# Fitting a helical minibinder to a DUF3856 protein

How do you cover a greasy patch without offending the charges around it? The target, a DUF3856 domain-containing protein from Candidatus Termiticorpusculum sp., presents a mostly helical site where phenylalanines and small aliphatic side chains sit among acidic residues and a lysine. A partner must match its shape while giving nearby polar groups suitable company.

Target sequence: MNTAQILSEMQQALRDAEALFHSGDYTGSAECYTHALTLSASLPNDTPFDRSRFEASCQAGLSAVFGRLDKPFESFAAANKALVFYEANGEQYPADIGRWLMAIVNQGTALAAFHCFDDAHAAFRRAKELFISKGLDTPQNKTWLTMVEGNITTLSAHLAKEGGS

The starting minibinder has 73 residues and meets the site with its second and third helices.

Starting binder: MDEELKEAYDKIMEEGDLRSLYYLYLQVFKAIIKEMAEIEDGDEESEEDLEELKEMFEEIEEKIEEFREEEEQ

Co-folded model of the target and the binder:
């Protein structure tokens, strides 16, 4: 397979992974994200494409997929890999803000599953701050923002109980 | 690099359980983000620290994978 075919297939695999996720086929979605990452890794290092950005997109997606598969360790690892990219570069790529937020939220969700409540709380507060700073506290995003705020409330209650004990 | 982080890394890589490895992974992630910000501000010494932290990040991930493979047996 030549470079142009690999580039086309990895972009298609990313789209297929997203479609499978939204249809509820999380195992198939994980396979497609993993396939996209494998194709990206197979390209020569001097290939003119944004490998780091592409791979961060796949990892952000995998963080959500593994969350739905009840695999919080895998979700956490994928979220962290995506966030290494987004925390350094996300301001340059406004089109990726949804994936950046998704990675933060999934990091926080995994941390809560590990009972790392302080760090989970901080992650959800960071997601809320990013929502607001990017002007994304809109009716279209209400479900996301409500979920983020609900997690902050729940985690605040956990932390108050630990401090009160 | 933070000396307390290096000590925690050495101890957890030798003795840690899966939960402590994931916590260490988070701490190394935070250190990576800090070093990248310092490099952006022109601190050249941070580049060596960043490379070491990235190596630690990969090693922790490999260690976690080893634990998960053992649990599947």
């Amino acid at each position: 397979m030549n470079t142009a075919q690999i580039l086309s297939e990895m972009q298609q695999a990313l789209r297929d992974a997203e479609a499978l996720f939204h249809s509820g086929d999380y195992t198939g979605s994980a396979e497609c994200y993993t396939h996209a990452l494998t194709l990206s890794a197979s390209l020569p290092n001097d290939t003119p494409f944004d490998r780091s950005r592409f791979e961060a997109s796949c990892q952000a997606g995998l963080s959500a997929v593994f969350g739905r598969l009840d695999k919080p360790f895998e979700s956490f690892a994928a979220a962290n890999k995506a966030l290494v990219f987004y925390e350094a570069n996300g301001e340059q790529y406004p089109a990726d803000i949804g994936r950046w937020l998704m990675a933060i939220v999934n990091q926080g969700t995994a941390l809560a599953a590990f009972h790392c409540f302080d760090d989970a709380h901080a992650a959800f507060r960071r997601a809320k701050e990013l929502f607001i700073s990017k002007g994304l506290d809109t009716p279209q995003n209400k479900t996301w923002l409500t979920m983020v705020e609900g997690n902050i409330t729940t985690l605040s209650a956990h932390l108050a109980k630990e401090g009160g004990s | 690099m933070d000396e307390e982080l290096k000590e925690a890394y050495d101890k957890i890589m030798e003795e840690g359980d899966l939960r402590s490895l994931y916590y260490l992974y988070l701490q190394v992630f935070k250190a990576i983000i800090k070093e990248m910000a310092e490099i952006e501000d022109g601190d050249e010494e941070s580049e060596e620290d960043l490379e070491e932290l990235k190596e630690m990040f990969e090693e922790i991930e490999e260690k976690i994978e080893e634990f998960r493979e053992e649990e599947e047996q």

All structures and effects here are computational predictions, not measurements. Each mutant is compared with its parent, the best design so far, and every mutation is in the binder.

## 1. R19E and R68E

Binder R19, on helix 2, rests against target F114 and hydrogen-bonds to its backbone. R68, on helix 3, touches target F73 and forms a salt bridge with E74.

Introducing R19E and R68E keeps predicted affinity about the same, so the parent stays. E19 only grazes F114, while E68 still touches F73 but puts its negative charge near E74. Tolerating both charge reversals suggests that neither arginine is essential.

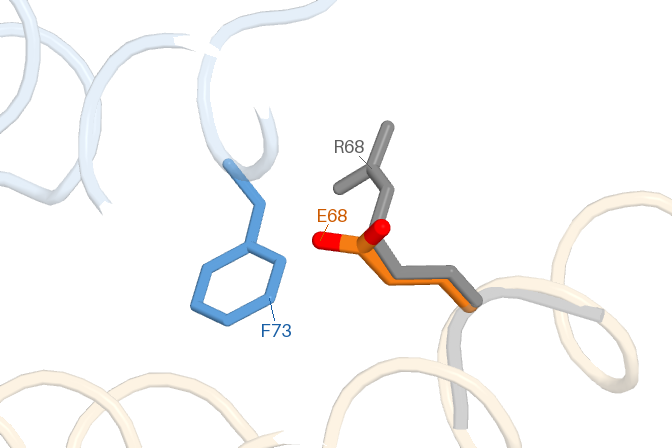
R68E near target F73, with the old binder laid onto the new pose; the old side chain is gray, the new one orange and target residues blue. Here and below, any dashes link polar atoms that lie close in one sampled model; a bond that most other predictions lack is treated as absent in the text.

## 2. R19Y and K30H

R19Y replaces the arginine against target F114. K30H replaces a helix 2 lysine that pairs with target D119.

Relative to the parent, the pair seems to disfavor complex formation in the model and is dropped. The mutant cannot be placed reliably on the target, so there are no new contacts to interpret. Histidine, usually uncharged, may be a poor substitute beside D119, but either mutation could be responsible.

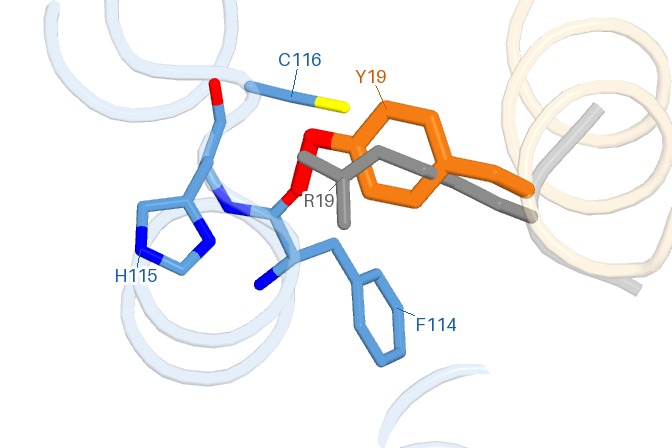
R19Y with target F114, H115 and C116.

## 3. Y22I

Binder Y22, on helix 2, lies against the target's aromatic cluster of F73, F76 and F114.

Y22I is a large predicted gain for binding and becomes the parent. I22 touches the same phenylalanines, and binder M36 gains contact with target V84. Since the partners of position 22 are unchanged, the likely explanation is fit: a compact, branched side chain may let the helix settle better than a long phenol does.

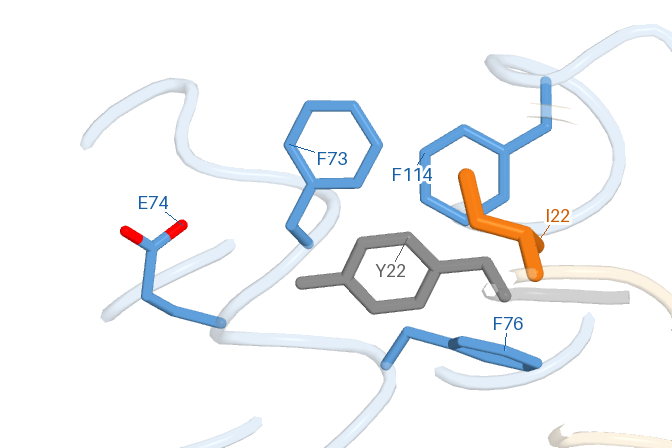
Y22I with target F73, E74, F76 and F114.

## 4. F29Y and E61Y

Binder F29, on helix 2, covers target N80, L83 and V84. E61, on helix 3, touches target A77 and forms a salt bridge with K81.

Incorporating F29Y and E61Y is expected to reduce affinity, so neither is kept. Y29 retains its neighbors, while Y61 contacts F73 and A77 without the bridge. Target F73 also trades binder L18 and I22 for I64. The lost charge pair is a plausible cost, though the new hydroxyl at 29 may matter too.

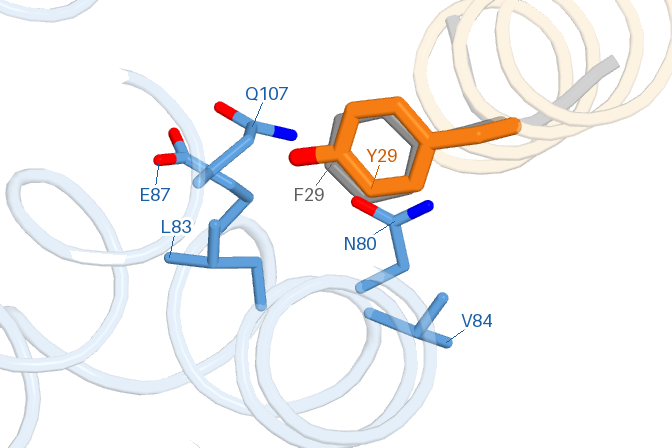
F29Y with target N80, L83, V84, E87 and Q107.

## 5. Y23S and I33M

Both positions lie on helix 2. Binder Y23 has no consistent partner on the target, and I33 leans against target E87.

Under Y23S and I33M, predicted binding is far worse, and the parent stands. S23 remains unengaged, and M33 touches V84 as well as E87. Farther away, binder I22 loses target F73 and F76, and L18 loses F73, which instead meets Y25, E61 and I64. This rearrangement may be the cost, but it cannot be assigned to either mutation.

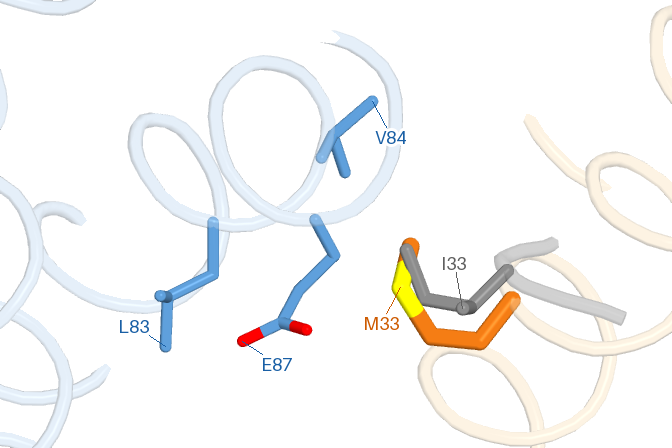
I33M with target L83, V84 and E87.

## 6. I32M and E61S

Binder I32, on helix 2, touches target V84, while E61 meets target A77 and pairs with K81.

In our computational screen, I32M with E61S is predicted to weaken binding and is set aside. M32 still reaches V84. S61 loses A77 and offers K81 only a hydrogen bond. A short, neutral side chain probably complements lysine less well than glutamate, although the flexible methionine could contribute.

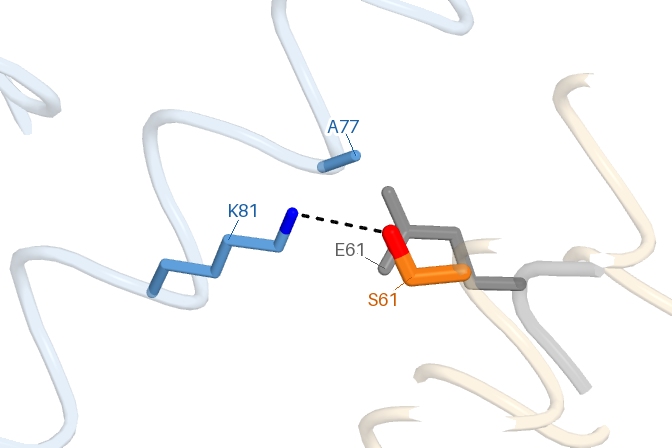
E61S with target A77 and K81.

## 7. Y23K and Y25F

Binder Y23 makes no lasting contact with the target. Y25, on the same helix, lies against target F76, A77 and N80.

Introducing Y23K and Y25F raises predicted affinity, and both enter the parent. K23 touches target C116 and forms salt bridges with D118 and D119. F25 keeps F76 and A77 but leaves N80, while binder I33 gains V84 and I64 gains F73. Giving an acidic patch a positive partner is an attractive explanation, though removing a hydroxyl from nonpolar surroundings may also help.

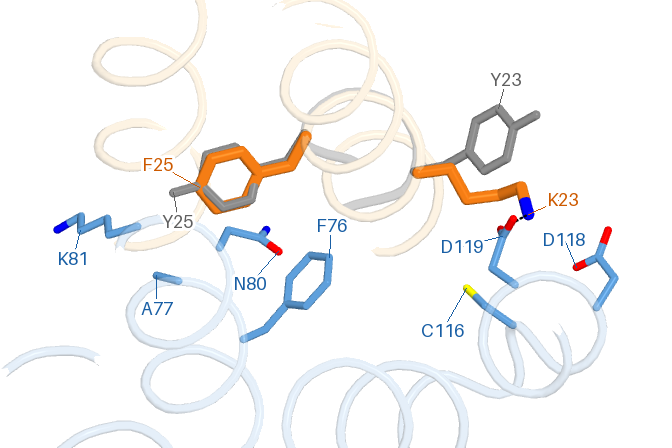
Y25F and Y23K with target F76, A77, N80, K81, C116, D118 and D119.

## 8. F57H and E61Q

On helix 3, binder F57 lies across target N80 and K81, and E61 touches A77 and bridges to K81.

Relative to the parent, F57H with E61Q seems to disfavor the modelled complex, so both are discarded. H57 hydrogen-bonds to N80 but leaves K81, and Q61 keeps A77 while hydrogen-bonding to K81. Binder R19 gains a backbone hydrogen bond to target F114, but K23 loses C116 and D118. The new hydrogen bonds apparently do not repay the lost packing and charge pairing.

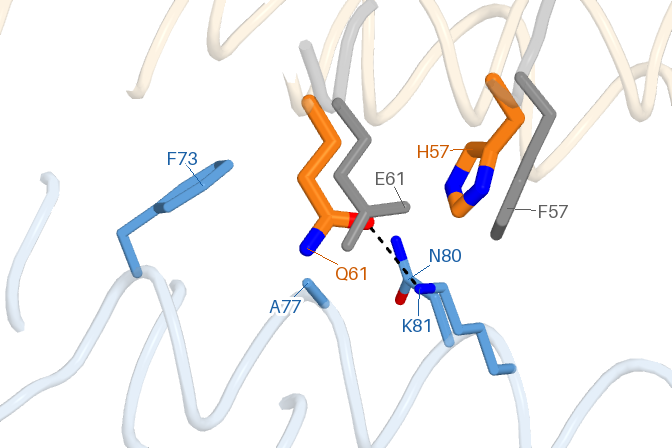
E61Q and F57H with target F73, A77, N80 and K81.

## 9. F25L and I33W

Binder F25 sits against target F76 and A77. I33, two helical turns along, touches target V84 and E87.

F25L with I33W is a large predicted loss for binding, and the parent is retained. No trustworthy bound arrangement emerges. Leucine may underfill the space at 25, or tryptophan may crowd position 33, but there are no contacts to test either idea.

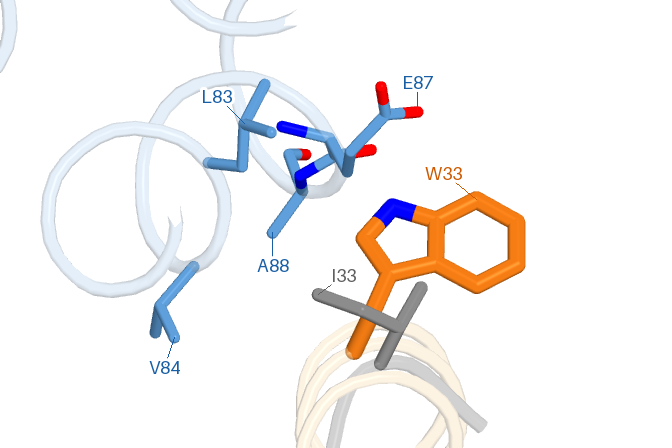
I33W with target L83, V84, E87 and A88.

## 10. L18P and L26S

On helix 2, binder L18 has no regular target partner in this parent, while L26 contacts target F76, L111 and D119.

Incorporating L18P and L26S is predicted to reduce affinity, and neither carries forward. P18 touches F73 and binder I22 gains C116, but S26 keeps only a hydrogen bond to D119, and K23 loses its bridge to that aspartate. Serine probably leaves F76 and L111 poorly covered. Proline could also disturb the helix.

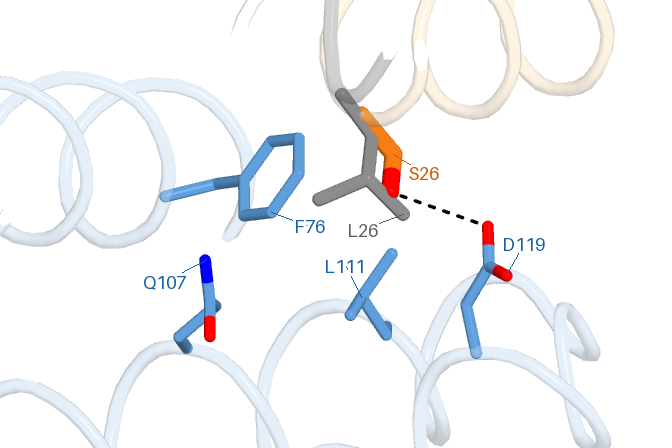
L26S with target F76, Q107, L111 and D119.

## 11. L26Y and R68V

Binder L26 touches target F76, L111 and D119, and R68 forms a salt bridge with target E74.

Under L26Y and R68V, predicted binding is better, making this the new parent. Y26 retains the leucine's partners and extends to Q107. V68 gives up the bridge and meets F73, as does binder E65, while L18 reaches F114. Fuller coverage of the nonpolar surface probably helps, though the two mutations share the credit.

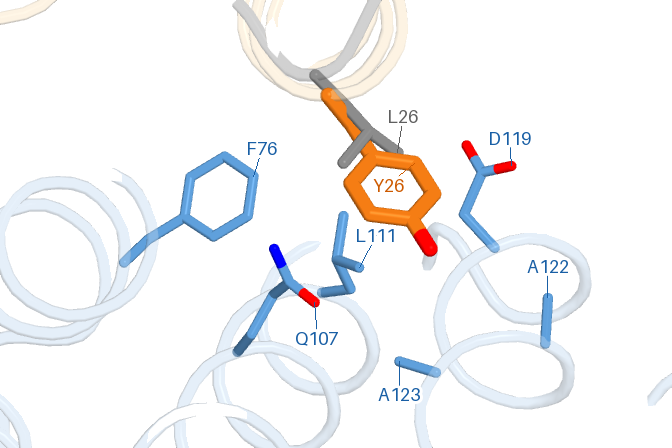
L26Y with target F76, Q107, L111, D119, A122 and A123.

## 12. F29M

Binder F29 spans target N80, L83 and V84.

In our computational screen, F29M is predicted to leave binding about unchanged, and the parent keeps F29. M29 touches only N80. The contacts do not explain why losing L83 and V84 costs so little, but a ring appears optional here.

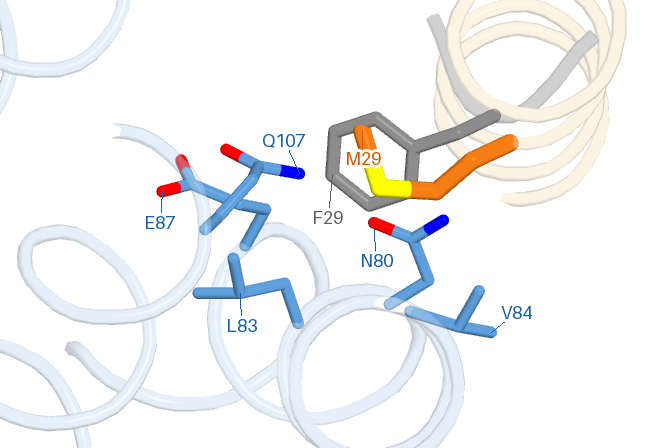
F29M with target N80, L83, V84, E87 and Q107.

## 13. R19W and I22F

Binder R19 now just brushes target F114, H115 and C116, while I22 nestles against F76, F114 and C116.

Introducing R19W and I22F lowers predicted affinity, so the parent stays. W19 rests on F114, and F22 adds F73, A110 and L111 to the isoleucine's partners. However, binder F25 and E65 lose F73, and L18 shifts from F114 to F73. A ring at 22 may displace its neighbors, consistent with mutant 3, though W19 could share the blame.

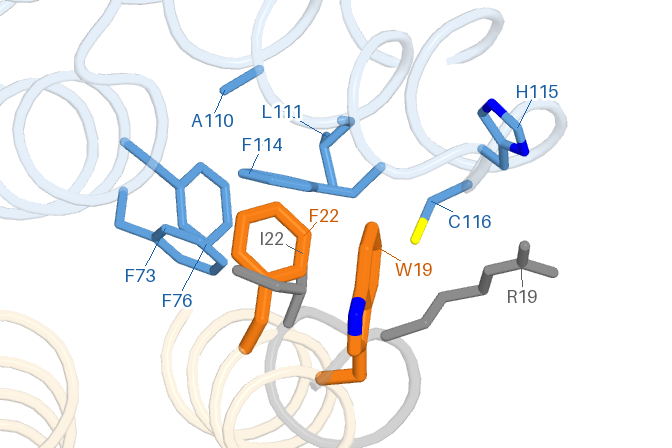
I22F and R19W with target F73, F76, A110, L111, F114, H115 and C116.

## 14. I22Y and K23Y

These mutations restore the starting tyrosines. Binder I22 contacts target F76, F114 and C116, and K23 touches C116 and pairs with D118 and D119.

Relative to the parent, the pair seems to strongly disfavor the modelled complex and is rejected. Y22 meets F73, F76 and F114, Y23 disengages, and binder L18 loses F114. The result probably combines poorer fit at 22 with the loss of the lysine's salt bridges.

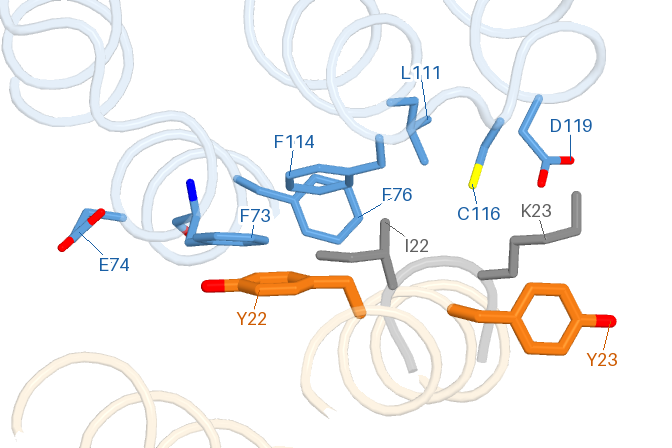
I22Y and K23Y with target F73, E74, F76, L111, F114, C116 and D119.

## 15. F25W

Binder F25 lies against target F73, F76 and A77.

F25W is a predicted loss for binding, so F25 remains. W25 touches the same residues, and the contacts alone offer no explanation. The larger indole may simply fit less comfortably.

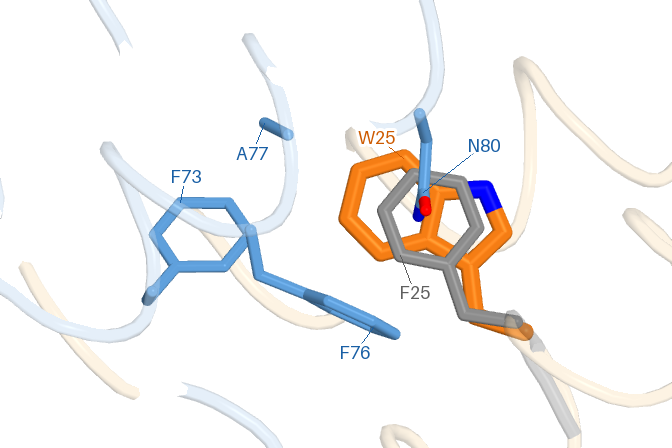
F25W with target F73, F76, A77 and N80.

## 16. E72A

Binder E72, at the end of helix 3, sits near the similarly charged target E74.

Incorporating E72A is not expected to alter affinity appreciably, and it is not adopted. A72 has no persistent target contact. Any repulsion it removes is probably weak, perhaps because water screens this edge of the interface.

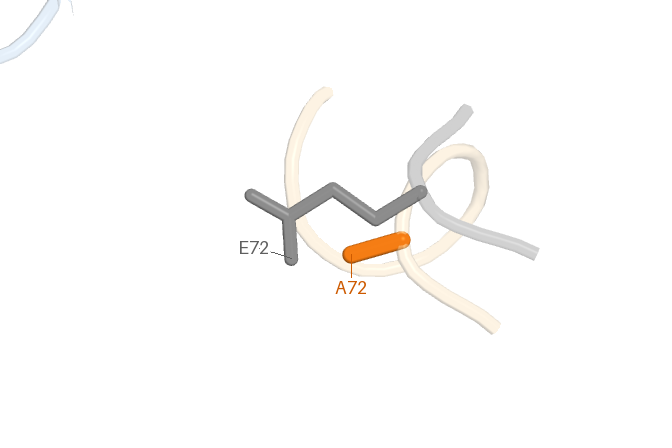
E72A, with no target residue close enough to be drawn.

## What the predictions favor

The best design is mutant 11, carrying Y22I, Y23K, Y25F, L26Y and R68V. Its interface is modelled with confidence, and it is predicted to bind far better than the start.

Final binder: MDEELKEAYDKIMEEGDLRSLIKLFYQVFKAIIKEMAEIEDGDEESEEDLEELKEMFEEIEEKIEEFVEEEEQ

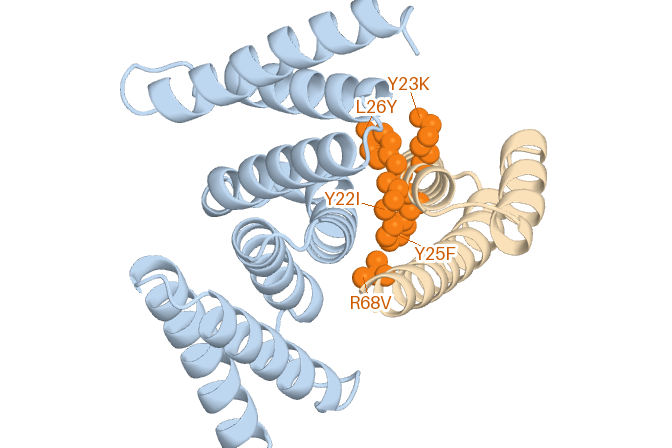
The final complex, with the target pale blue, the binder pale orange and side chains that differ from the start as orange spheres.

The predictions favor well-sized hydrophobic side chains along binder helix 2. The clearest case is compact isoleucine at 22, against target F76 and F114. Phenylalanine suits 25, over F73, F76 and A77, and tyrosine suits 26, reaching Q107 and L111. Position 29 accepts phenylalanine or methionine, while I32, I33 and M36 cover target V84. On helix 3, F57 lies over target N80 and K81, and I64 and V68 flank F73.

Two charged positions also appear valuable, although neither was changed alone: binder K23 facing target D118 and D119, and binder E61 facing target K81. Every mutant that replaces either has weaker predicted binding. Charge at binder positions 19, 68 and 72 seems to matter less.

The predictions argue against aromatic rings at 22 and tryptophan at 25. More tentatively, because the evidence comes from paired mutations, they discourage rings at 19, serine at 26, histidine at 57 and methionine or tryptophan at 33. On this surface, extra contacts or hydrogen bonds are no substitute for a side chain that fits.